Side-chain preferences of a nanobody modelled against a cupin domain

The starting design is a nanobody that lies along one continuous stretch of its target, a cupin type-2 domain-containing protein from the Parcubacteria group. Its CDR3 runs beside a target strand, while its framework and CDR2 cover the segment that follows. All structures and binding outcomes here are computed predictions, and none comes from an assay.

Target sequence: MYQRGFYRTMDKDQIFAEIKKEGFSPMYFSVPAGFEYPTHSHETRKLLVFLDGTMTVKVGDETFHCGPRDRILIPGNIHHSAIVGNNGCNFFWSEKI

Starting nanobody sequence: QVQLVESGGGVVQPGRSLRLSCAASGSTDRIALAGWYRQAPGKQRELVASIIVEDGTINYADSVKGRFTISRDNSKNTMYLQMNSLKPEDTAVYYCYALTLESYGGRLRDTKNYWGQGTQVTVSS

Here is the predicted structure of the unmutated complex.
């Protein structure tokens, strides 16, 4: 489930707090350009929330071009992959508590 | 903190092989992502090969697939890049990269990026 601009009115600290209220445990990542996460799956639900830069995320057969203040919820046990954009990507990676 | 030190660079003829080493020291048990980047003169730094430490997933840039192999020796905290069938376009400074998980109050909340100083690889006849 992809939601563009879901956090558009919030700064990093407000987003962190909001993710925790939703029952996730956020971790901040800053990943350099071109880093790829090959196709894989996990049992747990993942929430990615984007702060700066871009990431292209494929979930099953769907492709999402994620950017600042976007969120994507990756269901458990679904194949997904990602590639970090040309300017890197700063984001929160989260699992359900 | 983590320190990364590359070695194994040099000048070789096309078609030859080199093996790069990246020795890691410090809080190496916290490394979650690792890999090799390279930067040719006048170009941006680009990913060559990467490892996701948790499950061992490996990825390569298209330009090096089938020629380069990334590997790790956990007993030595060392990552390797075996570079076969080298081409002039592989000429670059090669950088070791690692990302660590950081914790606050016993919970993981942040990450840090670390880069080596780089090792020069020159492929020319």
């Amino acid at each position: 489930m992809y939601q563009r601009g879901f956090y558009r009115t919030m700064d990093k600290d407000q987003i962190f707090a909001e993710i925790k209220k939703e029952g996730f445990s956020p971790m901040y990542f800053s990943v350099p350009a071109g880093f790829e996460y090959p196709t894989h799956s996990h049992e747990t639900r993942k929430l990615l929330v984007f702060l700066d830069g871009t990431m292209t995320v494929k979930v099953g057969d769907e492709t999402f071009h994620c950017g600042p203040r976007d969120r994507i919820l990756i269901p458990g046990n679904i194949h997904h992959s990602a590639i970090v954009g040309n300017n890197g990507c700063n984001f929160f990676w989260s699992e359900k508590i | 903190q983590v320190q990364l030190v590359e070695s194994g660079g040099g000048v070789v003829q096309p078609g030859r092989s080199l093996r790069l080493s990246c020795a890691a020291s410090g809080s190496t048990d916290r490394i979650a992502l690792a890999g090799w980047y390279r930067q040719a003169p006048g170009k941006q730094r680009e990913l060559v090969a990467s490892i996701i430490v948790e499950d061992g997933t490996i990825n390569y840039a298209d330009s090096v697939k089938g020629r380069f192999t990334i590997s790790r020796d956990n007993s030595k905290n060392t990552m390797y890049l075996q570079m076969n069938s080298l081409k002039p376009e592989d000429t670059a400074v090669y950088y070791c990269y690692a990302l660590t998980l950081e914790s606050y109050g016993g919970r993981l909340r942040d990450t840090k990026n670390y880069w080596g100083q780089g090792t020069q690889v020159t492929v020319s006849s």

Residues are numbered sequentially along each chain, not by an antibody convention. In CDR3, Arg109 and Thr111 pair through their backbones with target Tyr28, and Asn113 hydrogen-bonds to the backbone of target Ser30. Nanobody Leu33, Leu47, Ser50 and Tyr97 surround target Phe35, and CDR2 reaches as far as target Pro38. Each step mutates the best design so far, called the parent.

The first step is Y97L, at the base of CDR3, where the tyrosine rests against target Pro32 and Phe35. Its predicted effect on binding is unfavorable. The variant has no reliable placement on the target, perhaps because leucine lacks the broad, flat face that an aromatic ring offers to proline and phenylalanine.

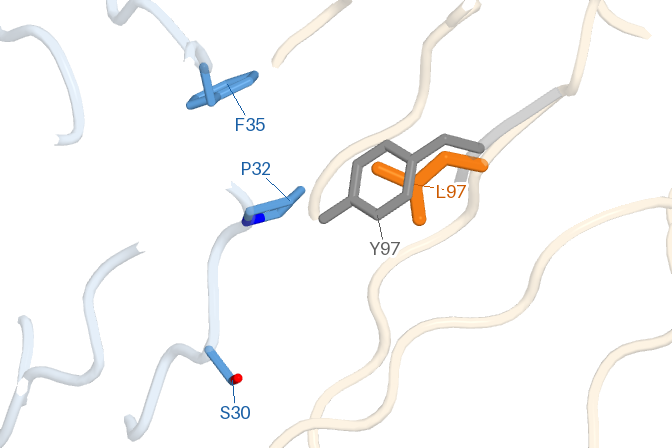
Y97L near target Ser30, Pro32 and Phe35, with the old side chain in gray, the new one in orange and target residues in blue. Each close-up shows one of several predicted models, with close polar atoms joined by dashes; a bond that most other predictions lack is treated as absent in the text.

The second step combines S50Q in CDR2 with L108E in CDR3. Ser50 touches target Phe35, and Leu108 touches target Met27. Next to the parent, the variant is predicted to bind worse, and its position is uncertain. Glutamine may crowd the ring, or glutamate may be ill suited to a nonpolar neighbor, but the two effects cannot be separated.

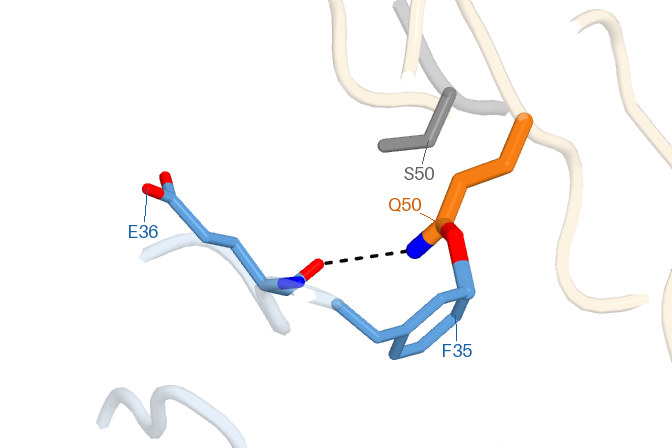
S50Q near target Phe35 and Glu36.

L99P alters a CDR3 leucine that lies against target Phe29. Predicted binding is diminished, and no dependable complex emerges. Proline shortens the side chain's reach, removes a backbone hydrogen-bond donor and constrains the chain, any of which could disturb this contact.

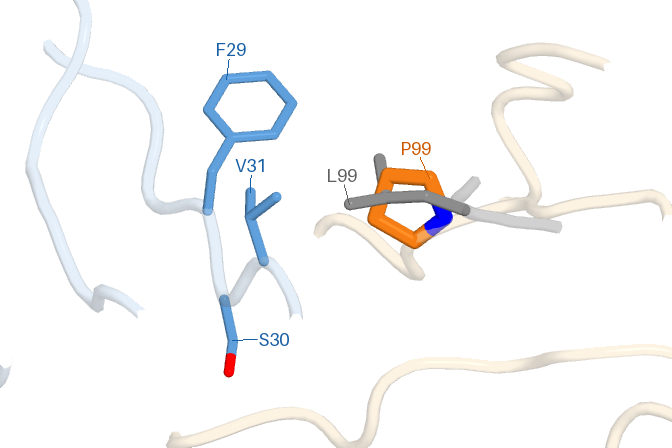
L99P near target Phe29, Ser30 and Val31.

T57S removes a methyl group from a CDR2 residue in contact with target Pro38. The prediction is strongly favorable, and the variant becomes the parent. Ser57 still touches Pro38, but the surrounding interface changes. Nanobody Tyr37 gives up its contact with target Pro32 and hydrogen-bonds to the backbone of target Phe35, while Ser50 bonds to the backbone of target Glu36 and Leu47 meets that same residue. In CDR3, Arg109 leaves target Phe16, and Arg107 moves away from the like charge of target Lys20. The smaller, unbranched side chain may let the nanobody settle where these backbone bonds can form.

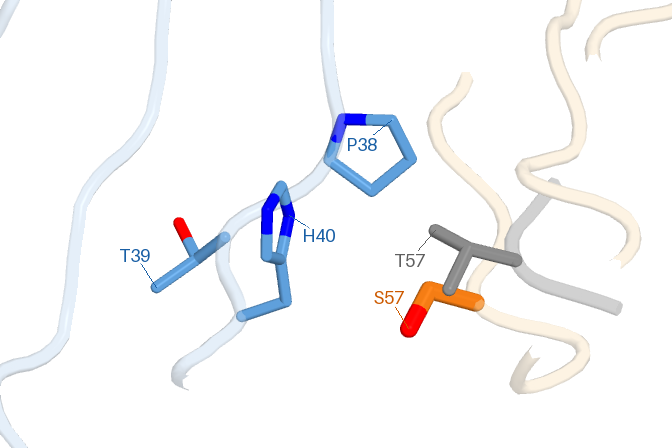
T57S near target Pro38, Thr39 and His40.

T111G removes a CDR3 side chain that lies against target Phe29, at a residue that hydrogen-bonds to the backbones of target Tyr28 and Ser30. The variant is expected to bind far worse than the parent, and it cannot be placed with confidence. Glycine has neither a hydroxyl nor a packing surface, and its flexibility probably weakens the strand pairing as well.

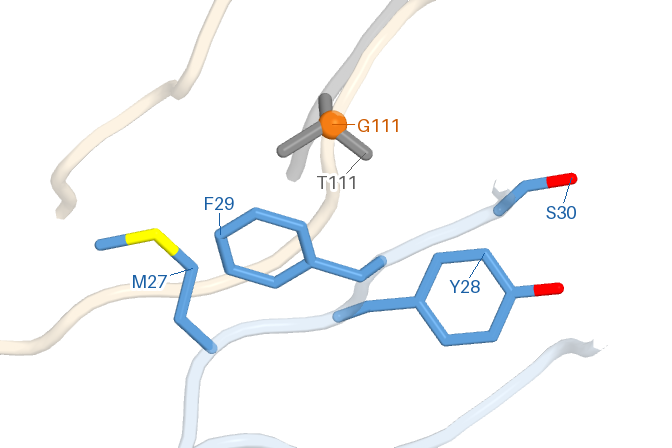
T111G, laid onto the parent's pose, near target Met27, Tyr28, Phe29 and Ser30.

Y97A returns to the tyrosine that contacts target Pro32 and Phe35. Modelled binding is sharply diminished, with no trustworthy arrangement of the two chains. Together with Y97L, this suggests that the site needs a large ring that aliphatic side chains cannot replace.

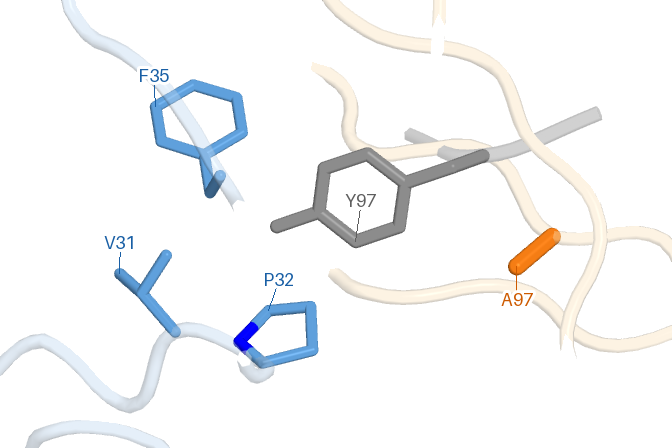
Y97A near target Val31, Pro32 and Phe35.

T111S keeps the hydroxyl but removes the methyl of the threonine beside target Tyr28, Phe29 and Ser30. The computed effect on binding is unfavorable. Ser111 retains the bonds to Tyr28 and the contact with Phe29 but loses the bond to Ser30, while nanobody Ile52 gains contacts with target Phe35 and Tyr37. Threonine's branch probably orients the hydroxyl and favors an extended backbone, which would explain why serine costs something and glycine costs more.

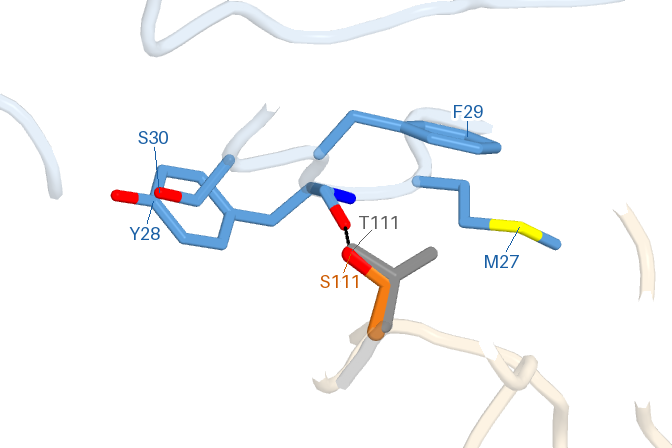
T111S near target Met27, Tyr28, Phe29 and Ser30.

L99F puts an aromatic ring in place of the leucine touching target Phe29. Relative to the parent, predicted binding is far worse, and the variant finds no well-defined position. Although two phenylalanines can stack well, the space here may be too confined for a larger, more rigid side chain.

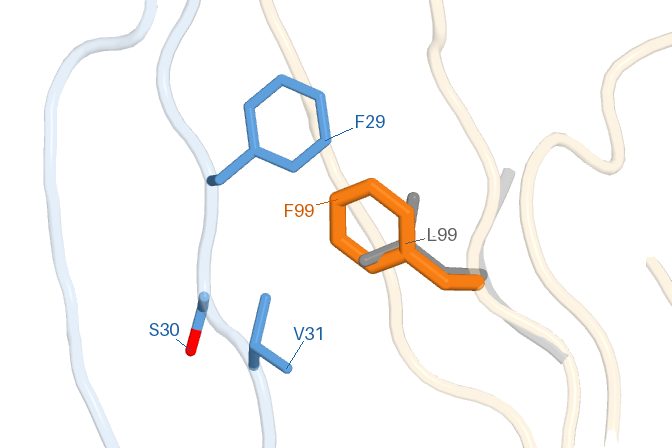
L99F, laid onto the parent's pose, near target Phe29, Ser30 and Val31.

The next step pairs I52Q with T111S. In the parent, Ile52 of CDR2 contacts target Pro38 and His40, and Thr111 lies along target Tyr28 to Ser30. Predicted binding is greatly diminished, and the complex is no longer reliably modelled. T111S alone is less damaging, so the glutamine probably adds to the loss by replacing a compact nonpolar surface with a flexible amide.

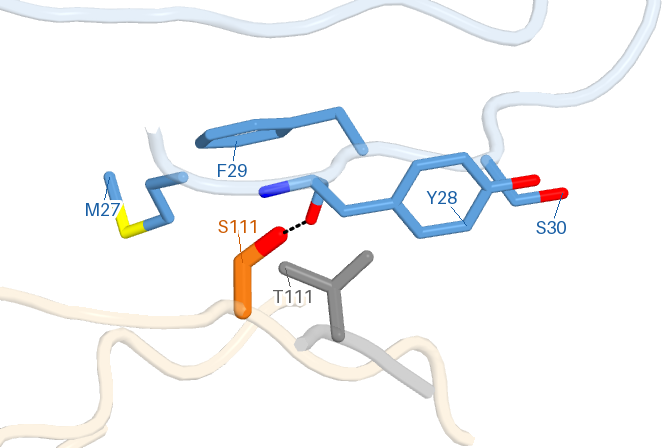
T111S near target Met27, Tyr28, Phe29 and Ser30.

L101M changes another CDR3 leucine that rests on target Phe29. Its predicted effect on binding is strongly unfavorable. Met101 contacts target Met27 instead, and nanobody Ile52 picks up target Tyr37. Hydrophobicity alone seems insufficient, since the longer, unbranched side chain no longer covers the phenylalanine.

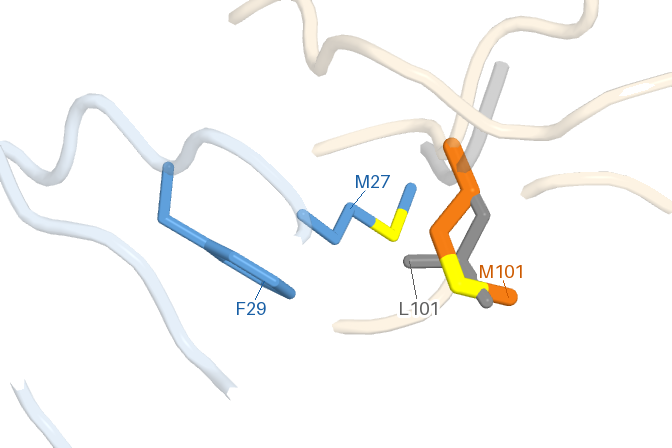
L101M near target Met27 and Phe29.

Y97F and R109T are made together in CDR3. Tyr97 contacts target Pro32 and Phe35, while Arg109 lies against target Met27 and pairs with the backbone of target Tyr28. The variant is predicted to bind far worse than the parent. Phe97 keeps both ring contacts, and Thr109 keeps the backbone pairing but loses Met27. The cost could lie in the missing tyrosine hydroxyl, the missing arginine side chain or both.

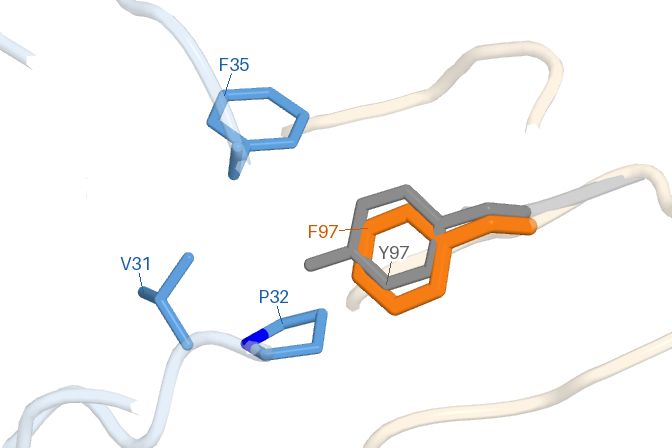
Y97F near target Val31, Pro32 and Phe35.

S57L and L99I alter the nanobody residues touching target Pro38 and Phe29, respectively. Computed binding is greatly diminished. Leu57 shifts to target His40, and Ile99 to target Val31. Nanobody Tyr37 trades target Phe35 for Pro32, Leu33 loses target Tyr37, and Ser50 loses its bond to the backbone of target Glu36. New contacts from Ile52 to target Tyr37 and from Asn59 to Glu36 apparently do not compensate. Some changes seen with T57S are thus reversed, though either mutation could be responsible.

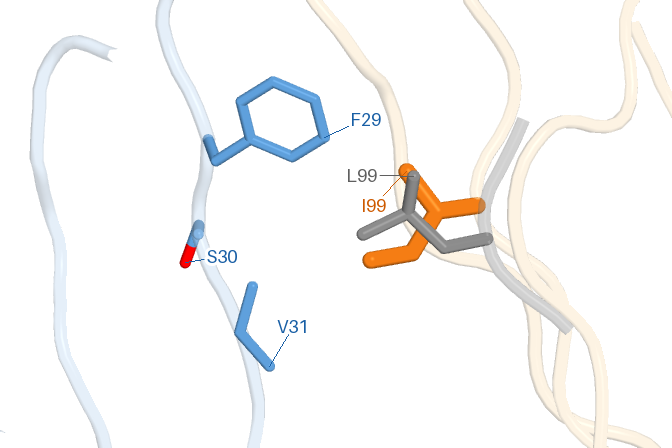
L99I near target Phe29, Ser30 and Val31.

D55E and N59L both lie in CDR2. Asp55 only grazes target His40, while Asn59 hydrogen-bonds to target Glu36 and touches Pro38. The predicted effect is favorable, and both mutations are carried forward in the new parent. Glu55 now rests against His40, Leu59 lies against Glu36 and Pro38, and Ile52 adds a contact with target Tyr37. The longer glutamate may reach the histidine more easily, and leucine's nonpolar surface may outweigh the lost hydrogen bond. Neither mutation can be credited alone.

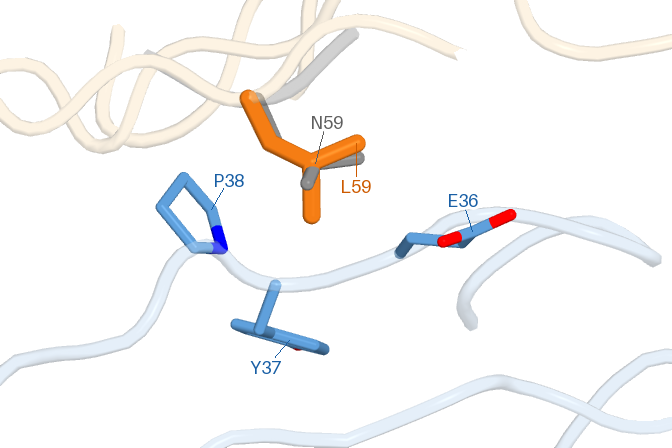
N59L near target Glu36, Tyr37 and Pro38.

R109E reverses the charge of a CDR3 residue whose backbone pairs with target Tyr28. Compared with the parent, the variant is expected to bind far worse, and its placement is unreliable. The contacts do not explain this, since glutamate could make the same backbone bond. Arginine's length or charge may help to support the loop.

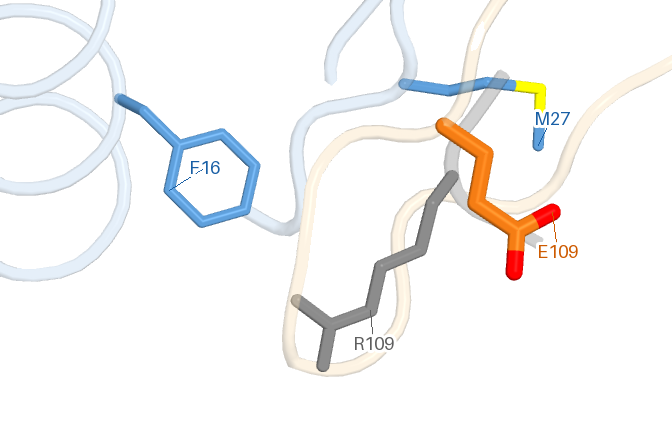
R109E, laid onto the parent's pose, near target Phe16 and Met27.

L101A shortens the leucine on target Phe29 to a methyl group. Predicted binding is much diminished, and no convincing complex forms in the model. Alanine is probably too short to reach the ring, so this result and L101M both point to a need for leucine's size and shape.

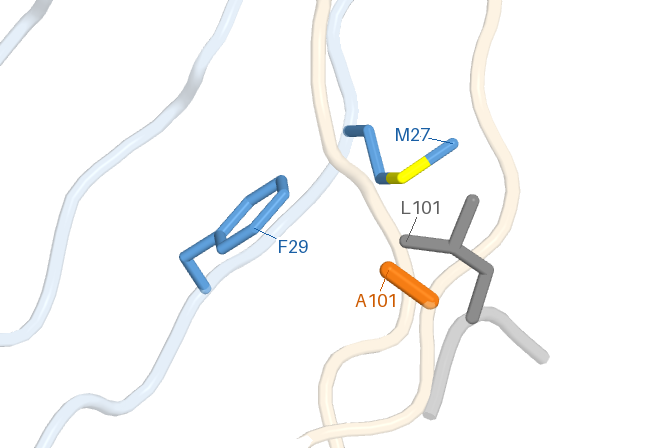
L101A, laid onto the parent's pose, near target Met27 and Phe29.

S57L is next combined with R107K. Ser57 touches target Pro38, and in this parent Arg107 of CDR3 again lies near target Lys20. The predicted effect on binding is unfavorable. Lys107 makes no persistent target contact, while Leu57 spans target Pro38 and His40. Nanobody Ile52 and Glu55 both lose His40, although Ile52 gains target Phe35. The leucine may displace its neighbors from the histidine, but a contribution from R107K cannot be excluded.

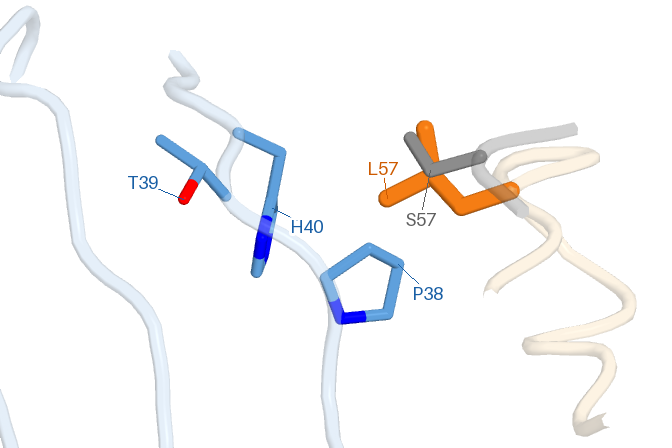
S57L near target Pro38, Thr39 and His40.

The best design overall carries D55E, T57S and N59L, all in CDR2. It is predicted to bind far better than the starting nanobody, and its interface is modelled with confidence.

Final nanobody sequence: QVQLVESGGGVVQPGRSLRLSCAASGSTDRIALAGWYRQAPGKQRELVASIIVEEGSILYADSVKGRFTISRDNSKNTMYLQMNSLKPEDTAVYYCYALTLESYGGRLRDTKNYWGQGTQVTVSS

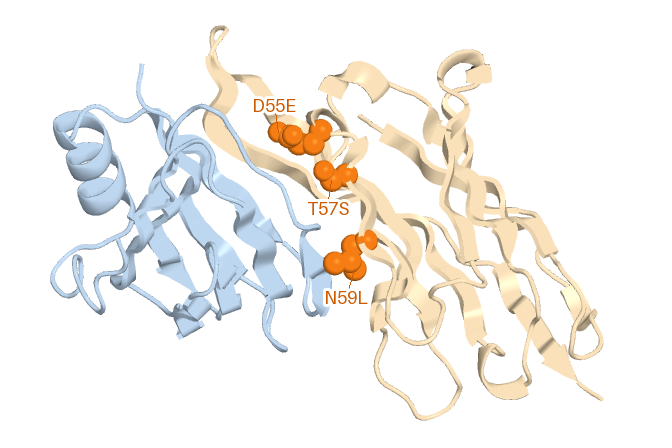
The final complex, with the target in pale blue, the nanobody in pale orange and the side chains that differ from the start as orange spheres.

The predictions favor a binder whose CDR3 pairs with the target backbone from Tyr28 to Ser30 and closely covers target Phe29. This calls for a branched, hydroxyl-bearing threonine at position 111, leucines at 99 and 101, and retention of Arg109. Target Pro32 and Phe35 favor an aromatic ring at binder position 97, with tyrosine the best-supported choice. Binder Tyr37 and Ser50 supply hydrogen bonds to the neighboring target backbone. Along target Glu36 to His40, the preferred combination is a nonpolar Ile52, a small Ser57, and Glu55 together with Leu59.

The same predictions argue against removing the ring at binder position 97, trimming Thr111, reshaping either leucine on target Phe29 or placing a negative charge at position 109. With less certainty, because these mutations appear only in pairs, they also discourage bulk at positions 50 and 57, a polar residue at 52 and an acidic one at 108.